# Nanobody mutations against a bacterial thioredoxin

Target, a bacterial thioredoxin: MAGIQDVSSQAFDAVIRDSQVPVLVDFWADWCAPCKAMEPMLEEMNQLLGGRVRFVKVNVDEARQIAIRYQIQSVPTLLVFQAGRPVDTITGVPPRFTLRDRIEKHVL

Starting nanobody, numbered sequentially along the chain: QVQLQESGGGLVQAGGSLRLSCAASGNISRIIETGWYRQAPGKERELVAGIAIAGNTGYADSVKGRFTISRDNAKNTVYLQMNSLKPEDTAVYYCAVAKLLSPDSPTVEDYWGQGTQVTVSS

Structure prediction before any mutation:
């Protein structure tokens, strides 16, 4: 059930820089109903791709400096990181096929 | 259980338009998303556009602003309006749906049509 790790502001940089695979970061908030509605889709993607992509989530209210650094203006926002740098941004709740395609393009 | 029939493909000159249709029949309950994919000769199949049951849409970067996906609920049909077509849009276009395995499961199954050819001449 809880396969996607919540990452703190203090742990974020290490997670992004140390990952051997792309990292998908789900920026969310407790007050964000669309974020919660997206959780089953992200869990499915994690089950499908979790060996080739690392999925984590970041609460924008608890890690505000991270949200500011990456210019997160709305939730949900998904960022894909590769080699420590953001390479893709998806705002809002994408269709499942769209999300899978965007993630898979970064998996070698 | 789900049958998908694509139509609307054909030959068109660059700059032209086509409208693809994907009609779903059979056991269409619990379909949560329809997508359009394409595969050009010698290339991997790629997503073109998707539409979820809630109405949110998504597009490949290569088609944004030129293609529009829409749904007619009365006909159980999803459309792909393709404008400003380019020779690189030439491909076999496939319709796919994602359907929940059961009302109680978050697991989905994908169903595919046989495809329709789109050829854009310069």

All structures and binding effects here were computed rather than measured, and they may be mistaken.

## Candidate 1: T107->L

The starting design was the first template. Its T107, in CDR3, had no consistent contact with the target. The T107->L variant was predicted to be the weaker binder by far. No reliable bound arrangement emerged, so there were no contacts to explain the loss, and the mutation was dropped.

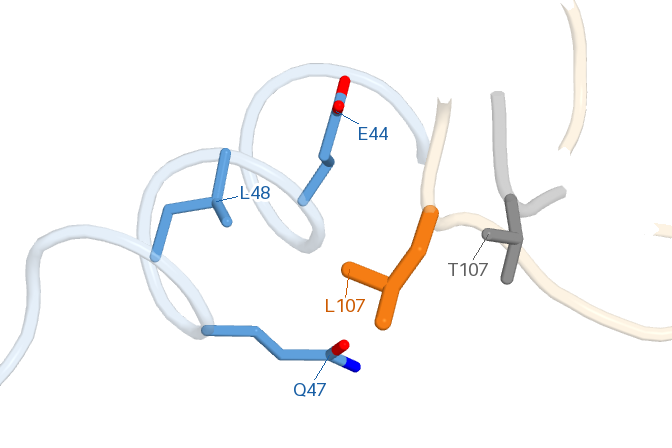
T107->L near target E44, Q47 and L48, with the old side chain gray, the new one orange and target residues blue. The close-ups each come from a single predicted structure, whose polar contacts are dashed; some don't hold up in repeat predictions, and the text doesn't count them.

## Candidate 2: E33->D

Binder E33, in CDR1, lay against target P95, R96 and F97 and hydrogen-bonded to the backbone of the last two. Checked in silico, E33->D looked like a binding upgrade. Aspartate kept all those contacts with one less methylene. The shorter, less flexible side chain may have held its carboxylate against the target backbone at a lower entropic cost. This candidate became the template.

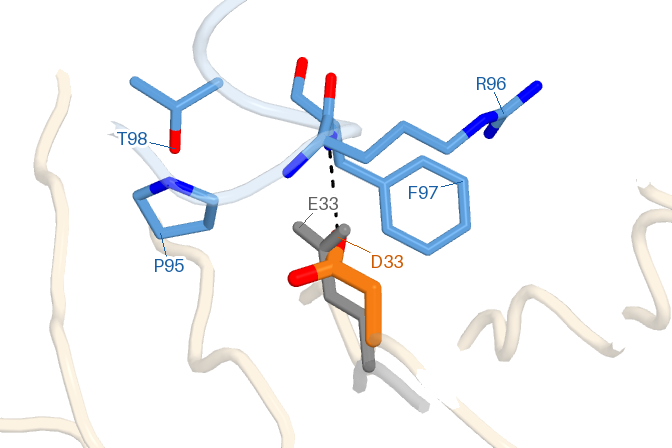
E33->D with target P95, R96, F97 and T98.

## Candidate 3: G58->Q

Binder G58, in CDR2, only grazed target P95 and T98. Relative to the template, G58->Q was predicted to be highly detrimental to binding. The complex could no longer be modelled convincingly. Glycine has no side chain, and the space beside it was probably too narrow for glutamine.

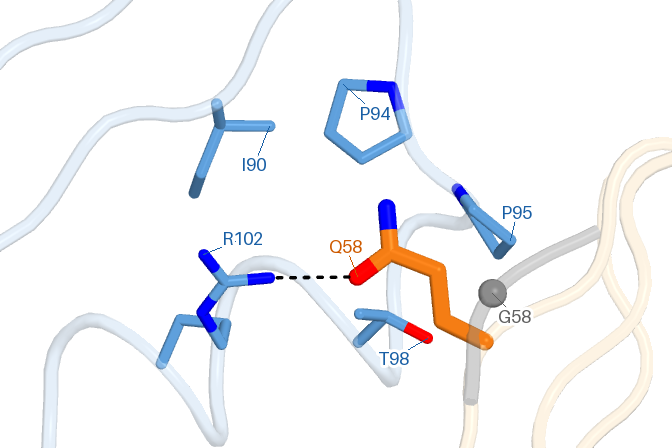
G58->Q with target I90, P94, P95, T98 and R102.

## Candidate 4: G35->K

Binder G35, in CDR1, was in faint contact with target F97. With G35->K, predicted affinity fell steeply. The nanobody found no credible position on the target. A long, charged lysine would likely have crowded the space occupied by the target's phenyl ring.

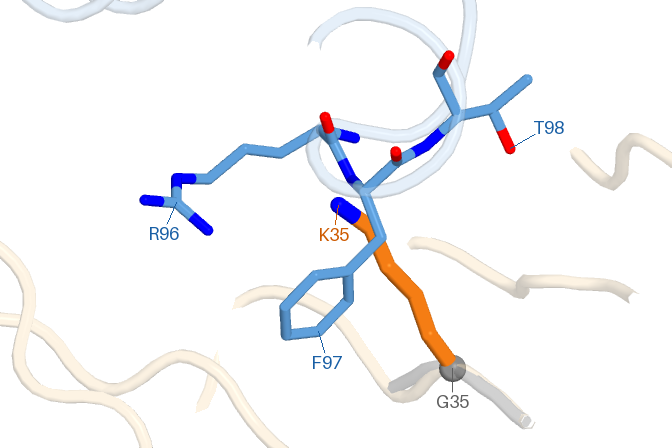
G35->K laid onto the template's pose, with target R96, F97 and T98.

## Candidate 5: T57->V

Binder T57, in CDR2, just brushed target P95. The verdict on T57->V was that it should bind about the same, according to the prediction. Valine, similar in shape, kept that light contact, suggesting that the threonine hydroxyl contributed little. The template kept T57.

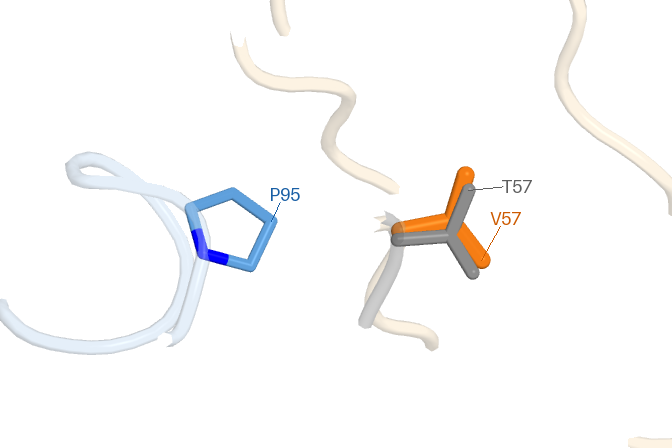
T57->V beside target P95.

## Candidate 6: A52->D and V108->T

Binder A52, in CDR2, rested on target P95, while V108, in CDR3, lay against target E44 and R96. The variant carrying A52->D and V108->T was predicted to be a stronger binder than the template.

D52 stayed on target P95. T108 retained valine's contacts and added hydrogen bonds to target E44, including one involving backbone. Binder N56 traded its hydrogen bond to the backbone of target V93 for packing against V93 and P95, and binder P106 reached target P40. A hydroxyl beside a glutamate offered a plausible explanation, but the gain could not be assigned to either mutation alone. Both entered the template.

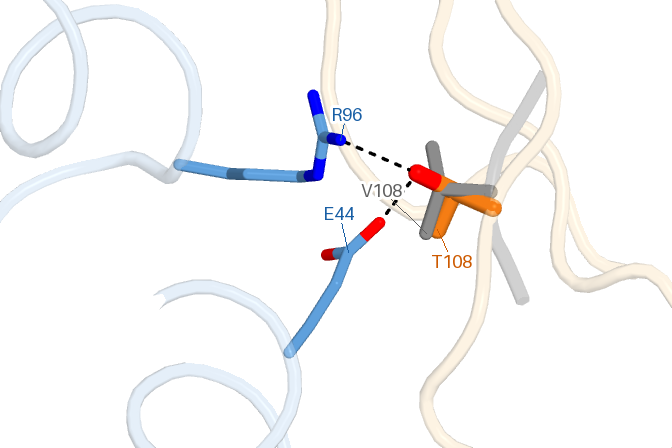
V108->T with target E44 and R96.

## Candidate 7: I51->V

Binder I51, in CDR2, had only marginal contact with target P95. In silico, I51->V looked like a wash. Valine touched the proline just as lightly, so the extra carbon of isoleucine apparently mattered little. I51 was retained.

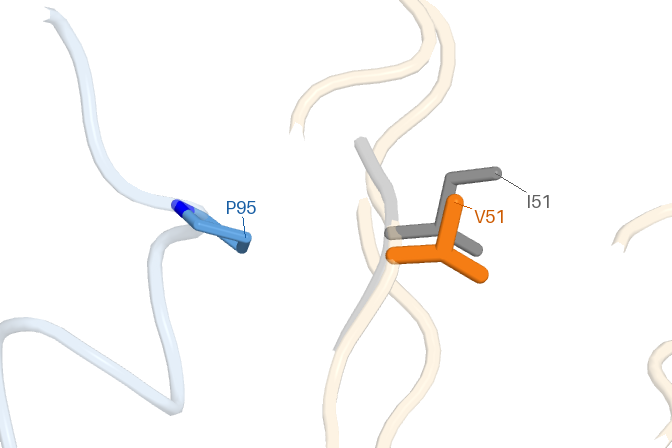
I51->V beside target P95.

## Candidate 8: G35->P and N56->E

Binder G35 skimmed target F97, and N56, in CDR2, sat against target V93 and P95. Together, G35->P and N56->E were predicted to be very damaging to binding.

The nanobody shifted, leaving both new residues in only slight contact with target F97. Binder D33 gained a salt bridge to target R96 but lost its contact with P95 and both hydrogen bonds to the target backbone. Binder I32 now met target R96, and binder P106 met target E44. These gains apparently could not replace the lost backbone grip, though which mutation caused the shift remained unresolved.

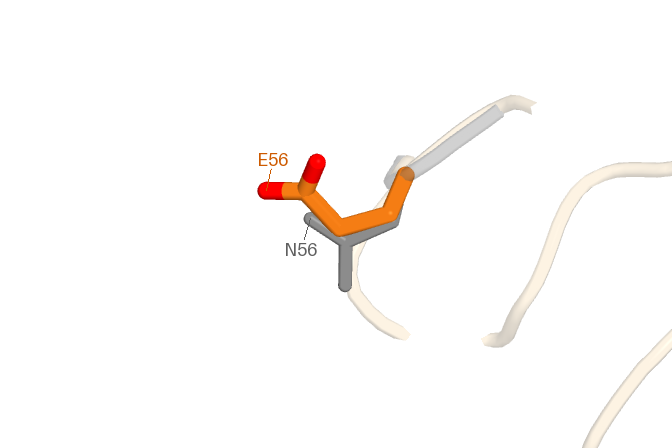
N56->E with the old binder laid onto the new pose and no target residue close enough to draw.

## Candidate 9: T57->P

Binder T57 still made only glancing contact with target P95. Where T57->P was made, computed affinity dropped sharply. Proline kept that contact, but neighboring binder N56 came away from target V93 and P95. Since valine had been tolerated here, the likely cause was proline's constrained backbone reshaping CDR2.

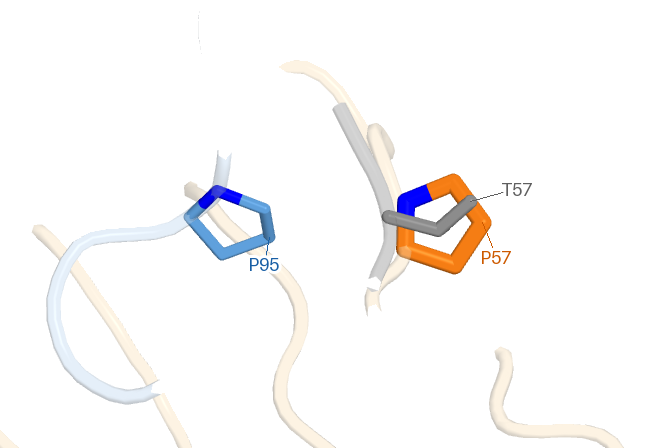
T57->P beside target P95.

## Candidate 10: D33->E

Binder D33 nestled against target P95, R96 and F97, hydrogen-bonding to the backbone of R96 and F97. The upshot for D33->E was far worse predicted binding. No dependable complex was obtained, although glutamate had been accommodated in the starting design. With D52 and T108 now present, the interface may have had less tolerance for the longer side chain.

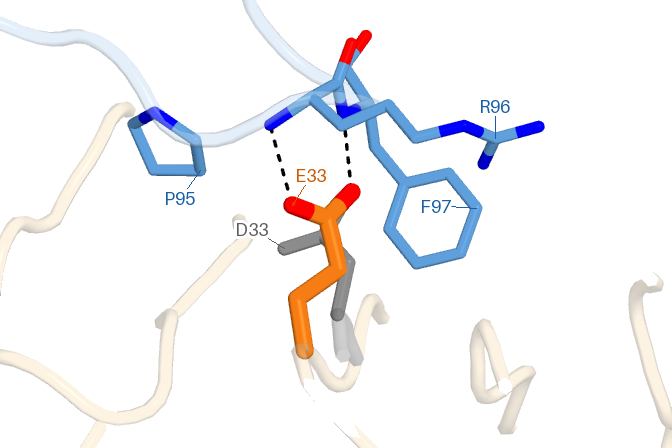
D33->E with target P95, R96 and F97.

## Candidate 11: T108->Y

Binder T108 hydrogen-bonded to target E44 and lay against both E44 and R96. Built from the template, the T108->Y variant was the weaker binder in the prediction. Tyrosine still contacted both residues but lost the hydrogen bonds. Its hydroxyl, at the far end of a large ring, was probably out of position to stand in for threonine's.

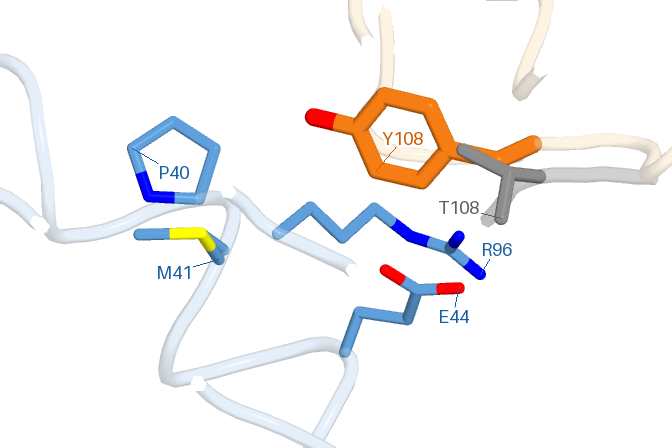
T108->Y with target P40, M41, E44 and R96.

## Candidate 12: T107->L

In this template, binder T107 formed a hydrogen bond with target Q47. Checked in silico, T107->L looked like an improvement in binding. Leucine gave up that bond and settled against target E44 and Q47, while binder I32 gained contact with target R96.

Glutamate and glutamine have nonpolar stems that a leucine can cover. The same mutation had fared badly in candidate 1, so the intervening changes, perhaps T108's bonds to target E44, may have positioned CDR3 to use it. This candidate became the template.

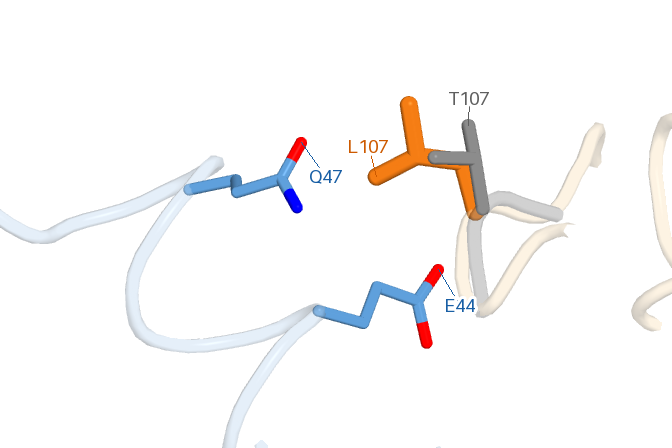
T107->L with target E44 and Q47.

## Candidate 13: D33->P

Binder D33 still sat against target P95, R96 and F97 and held its two hydrogen bonds to their backbone. D33->P was predicted to be severely detrimental relative to the template. No trustworthy binding mode remained. Proline has no side-chain oxygen to accept those bonds, and it may also have distorted CDR1.

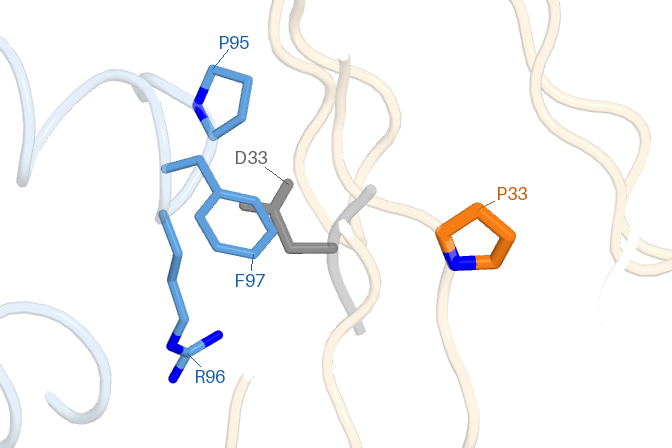
D33->P laid onto the template's pose, with target P95, R96 and F97.

## Candidate 14: I32->Y and D33->F

In CDR1, binder I32 leaned on target R96, and D33 gripped the target's P95 to F97 stretch through packing and hydrogen bonds. With I32->Y and D33->F, predicted affinity plunged. The nanobody could not be placed with any certainty. Losing the carboxylate was a likely cause, though two aromatic rings could also have crowded the site, and their effects were not separated.

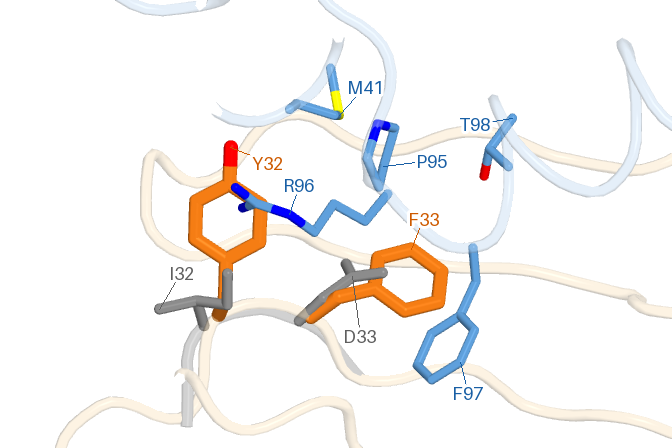
I32->Y and D33->F laid onto the template's pose, with target M41, P95, R96, F97 and T98.

## Candidate 15: G35->S

Binder G35 lay at the edge of contact with target F97. The G35->S variant came out as a worse binder in the calculation. Serine pressed more closely against F97, and binder T108 gained a hydrogen bond to target R96, but binder I32 lost its contact with that arginine. Together with the lysine result, this suggested that the phenyl ring needed the room glycine left, and that even a small side chain intruded.

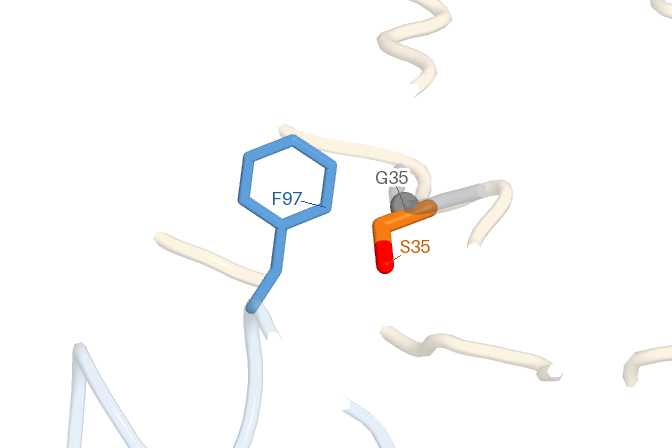
G35->S beside target F97.

## Candidate 16: T34->L and I51->P

Binder T34, in CDR1, lightly touched target F97, and I51 did the same with target P95. The variant combining T34->L and I51->P was predicted to be much weaker than the template. It gave no convincing complex. Proline could have disrupted the strand leading into CDR2, or leucine could have disturbed the backbone next to binder D33, but neither was tested alone.

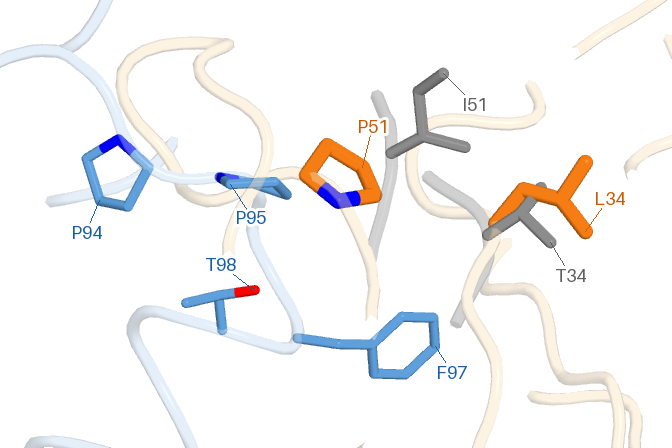
T34->L and I51->P laid onto the template's pose, with target P94, P95, F97 and T98.

## Candidate 17: D110->I

Binder D110, in CDR3, contacted target F97 and formed a salt bridge with target R100. In silico, D110->I looked like an even trade. Isoleucine lost the salt bridge and stayed against F97. Either the charge pair was worth little, as is common near solvent, or nonpolar contact with the ring made up for it. The template kept D110.

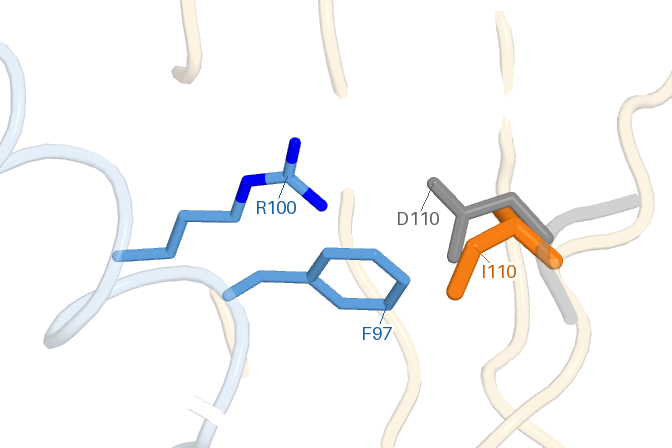
D110->I with target F97 and R100.

## Candidate 18: G50->Y

Binder G50, in CDR2, made slight contact with target P95 and T98. G50->Y was predicted to be strongly detrimental to binding. A well-defined complex no longer formed in the model. This glycine probably let the target approach the nanobody backbone closely, leaving no room for an aromatic ring.

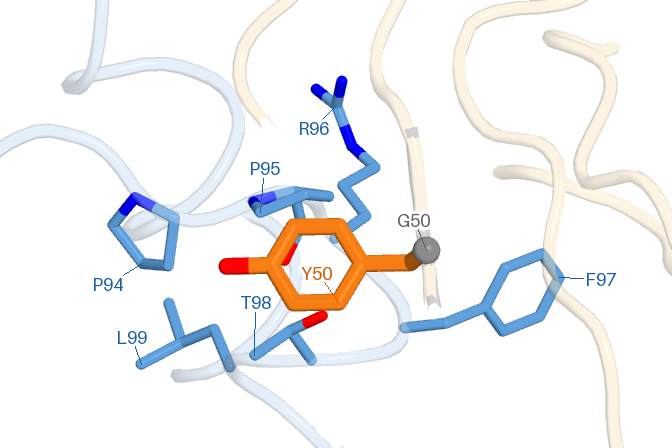
G50->Y laid onto the template's pose, with target P94, P95, R96, F97, T98 and L99.

## Candidate 19: L107->A

Binder L107 rested against target E44 and Q47. With L107->A, predicted affinity slipped. Alanine lost Q47 and scarcely reached E44, supporting the inference that leucine helped in this template by covering the helix surface. L107 was retained.

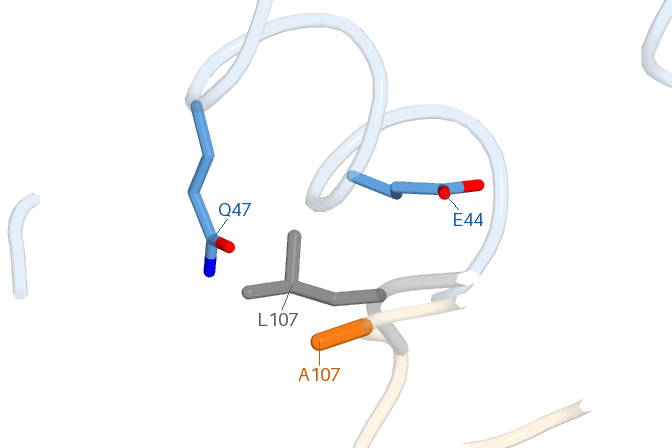
L107->A with target E44 and Q47.

## The resulting design

The best design overall was candidate 12, carrying E33->D, A52->D, T107->L and V108->T. It was predicted to bind far better than the starting nanobody, with a confidently modelled interface.

Final sequence: QVQLQESGGGLVQAGGSLRLSCAASGNISRIIDTGWYRQAPGKERELVAGIDIAGNTGYADSVKGRFTISRDNAKNTVYLQMNSLKPEDTAVYYCAVAKLLSPDSPLTEDYWGQGTQVTVSS

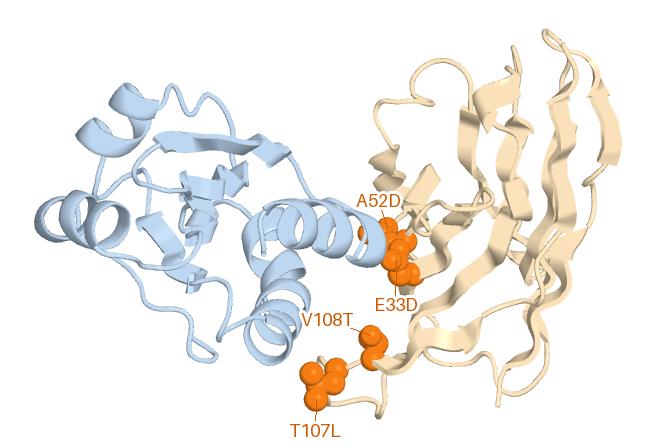
The final complex, with the target pale blue, the binder pale orange and side chains that differ from the start as orange spheres.

## What the predictions favored against this target

The interface centered on target P95, R96 and F97, where a loop runs into a helix. The predictions favored a short aspartate at binder position 33, hydrogen-bonded to the backbone there. Binder Y37, L47, A96, A98 and D110 surrounded target F97, although position 110 accepted isoleucine equally well. Binder I32 contacted target R96, binder D52 and N56 covered target P95, and N56 also reached target V93. Most of these supporting residues were never varied alone.

A second patch lay on the target helix bearing P40, E43, E44 and Q47, met by binder positions 106 to 108. Here the predictions favored a small hydrogen-bonding threonine at 108 and a nonpolar leucine at 107, the latter only once the other three mutations were present.

The predictions disfavored added side chains at binder glycines 35, 50 and 58, whose faint contacts probably reflected a close fit with little spare room. They also disfavored replacing D33, enlarging T108 to tyrosine, trimming L107 to alanine, and every candidate that introduced proline into CDR1 or CDR2. Conservative valine substitutions at binder positions 51 and 57 were tolerated but brought no predicted gain.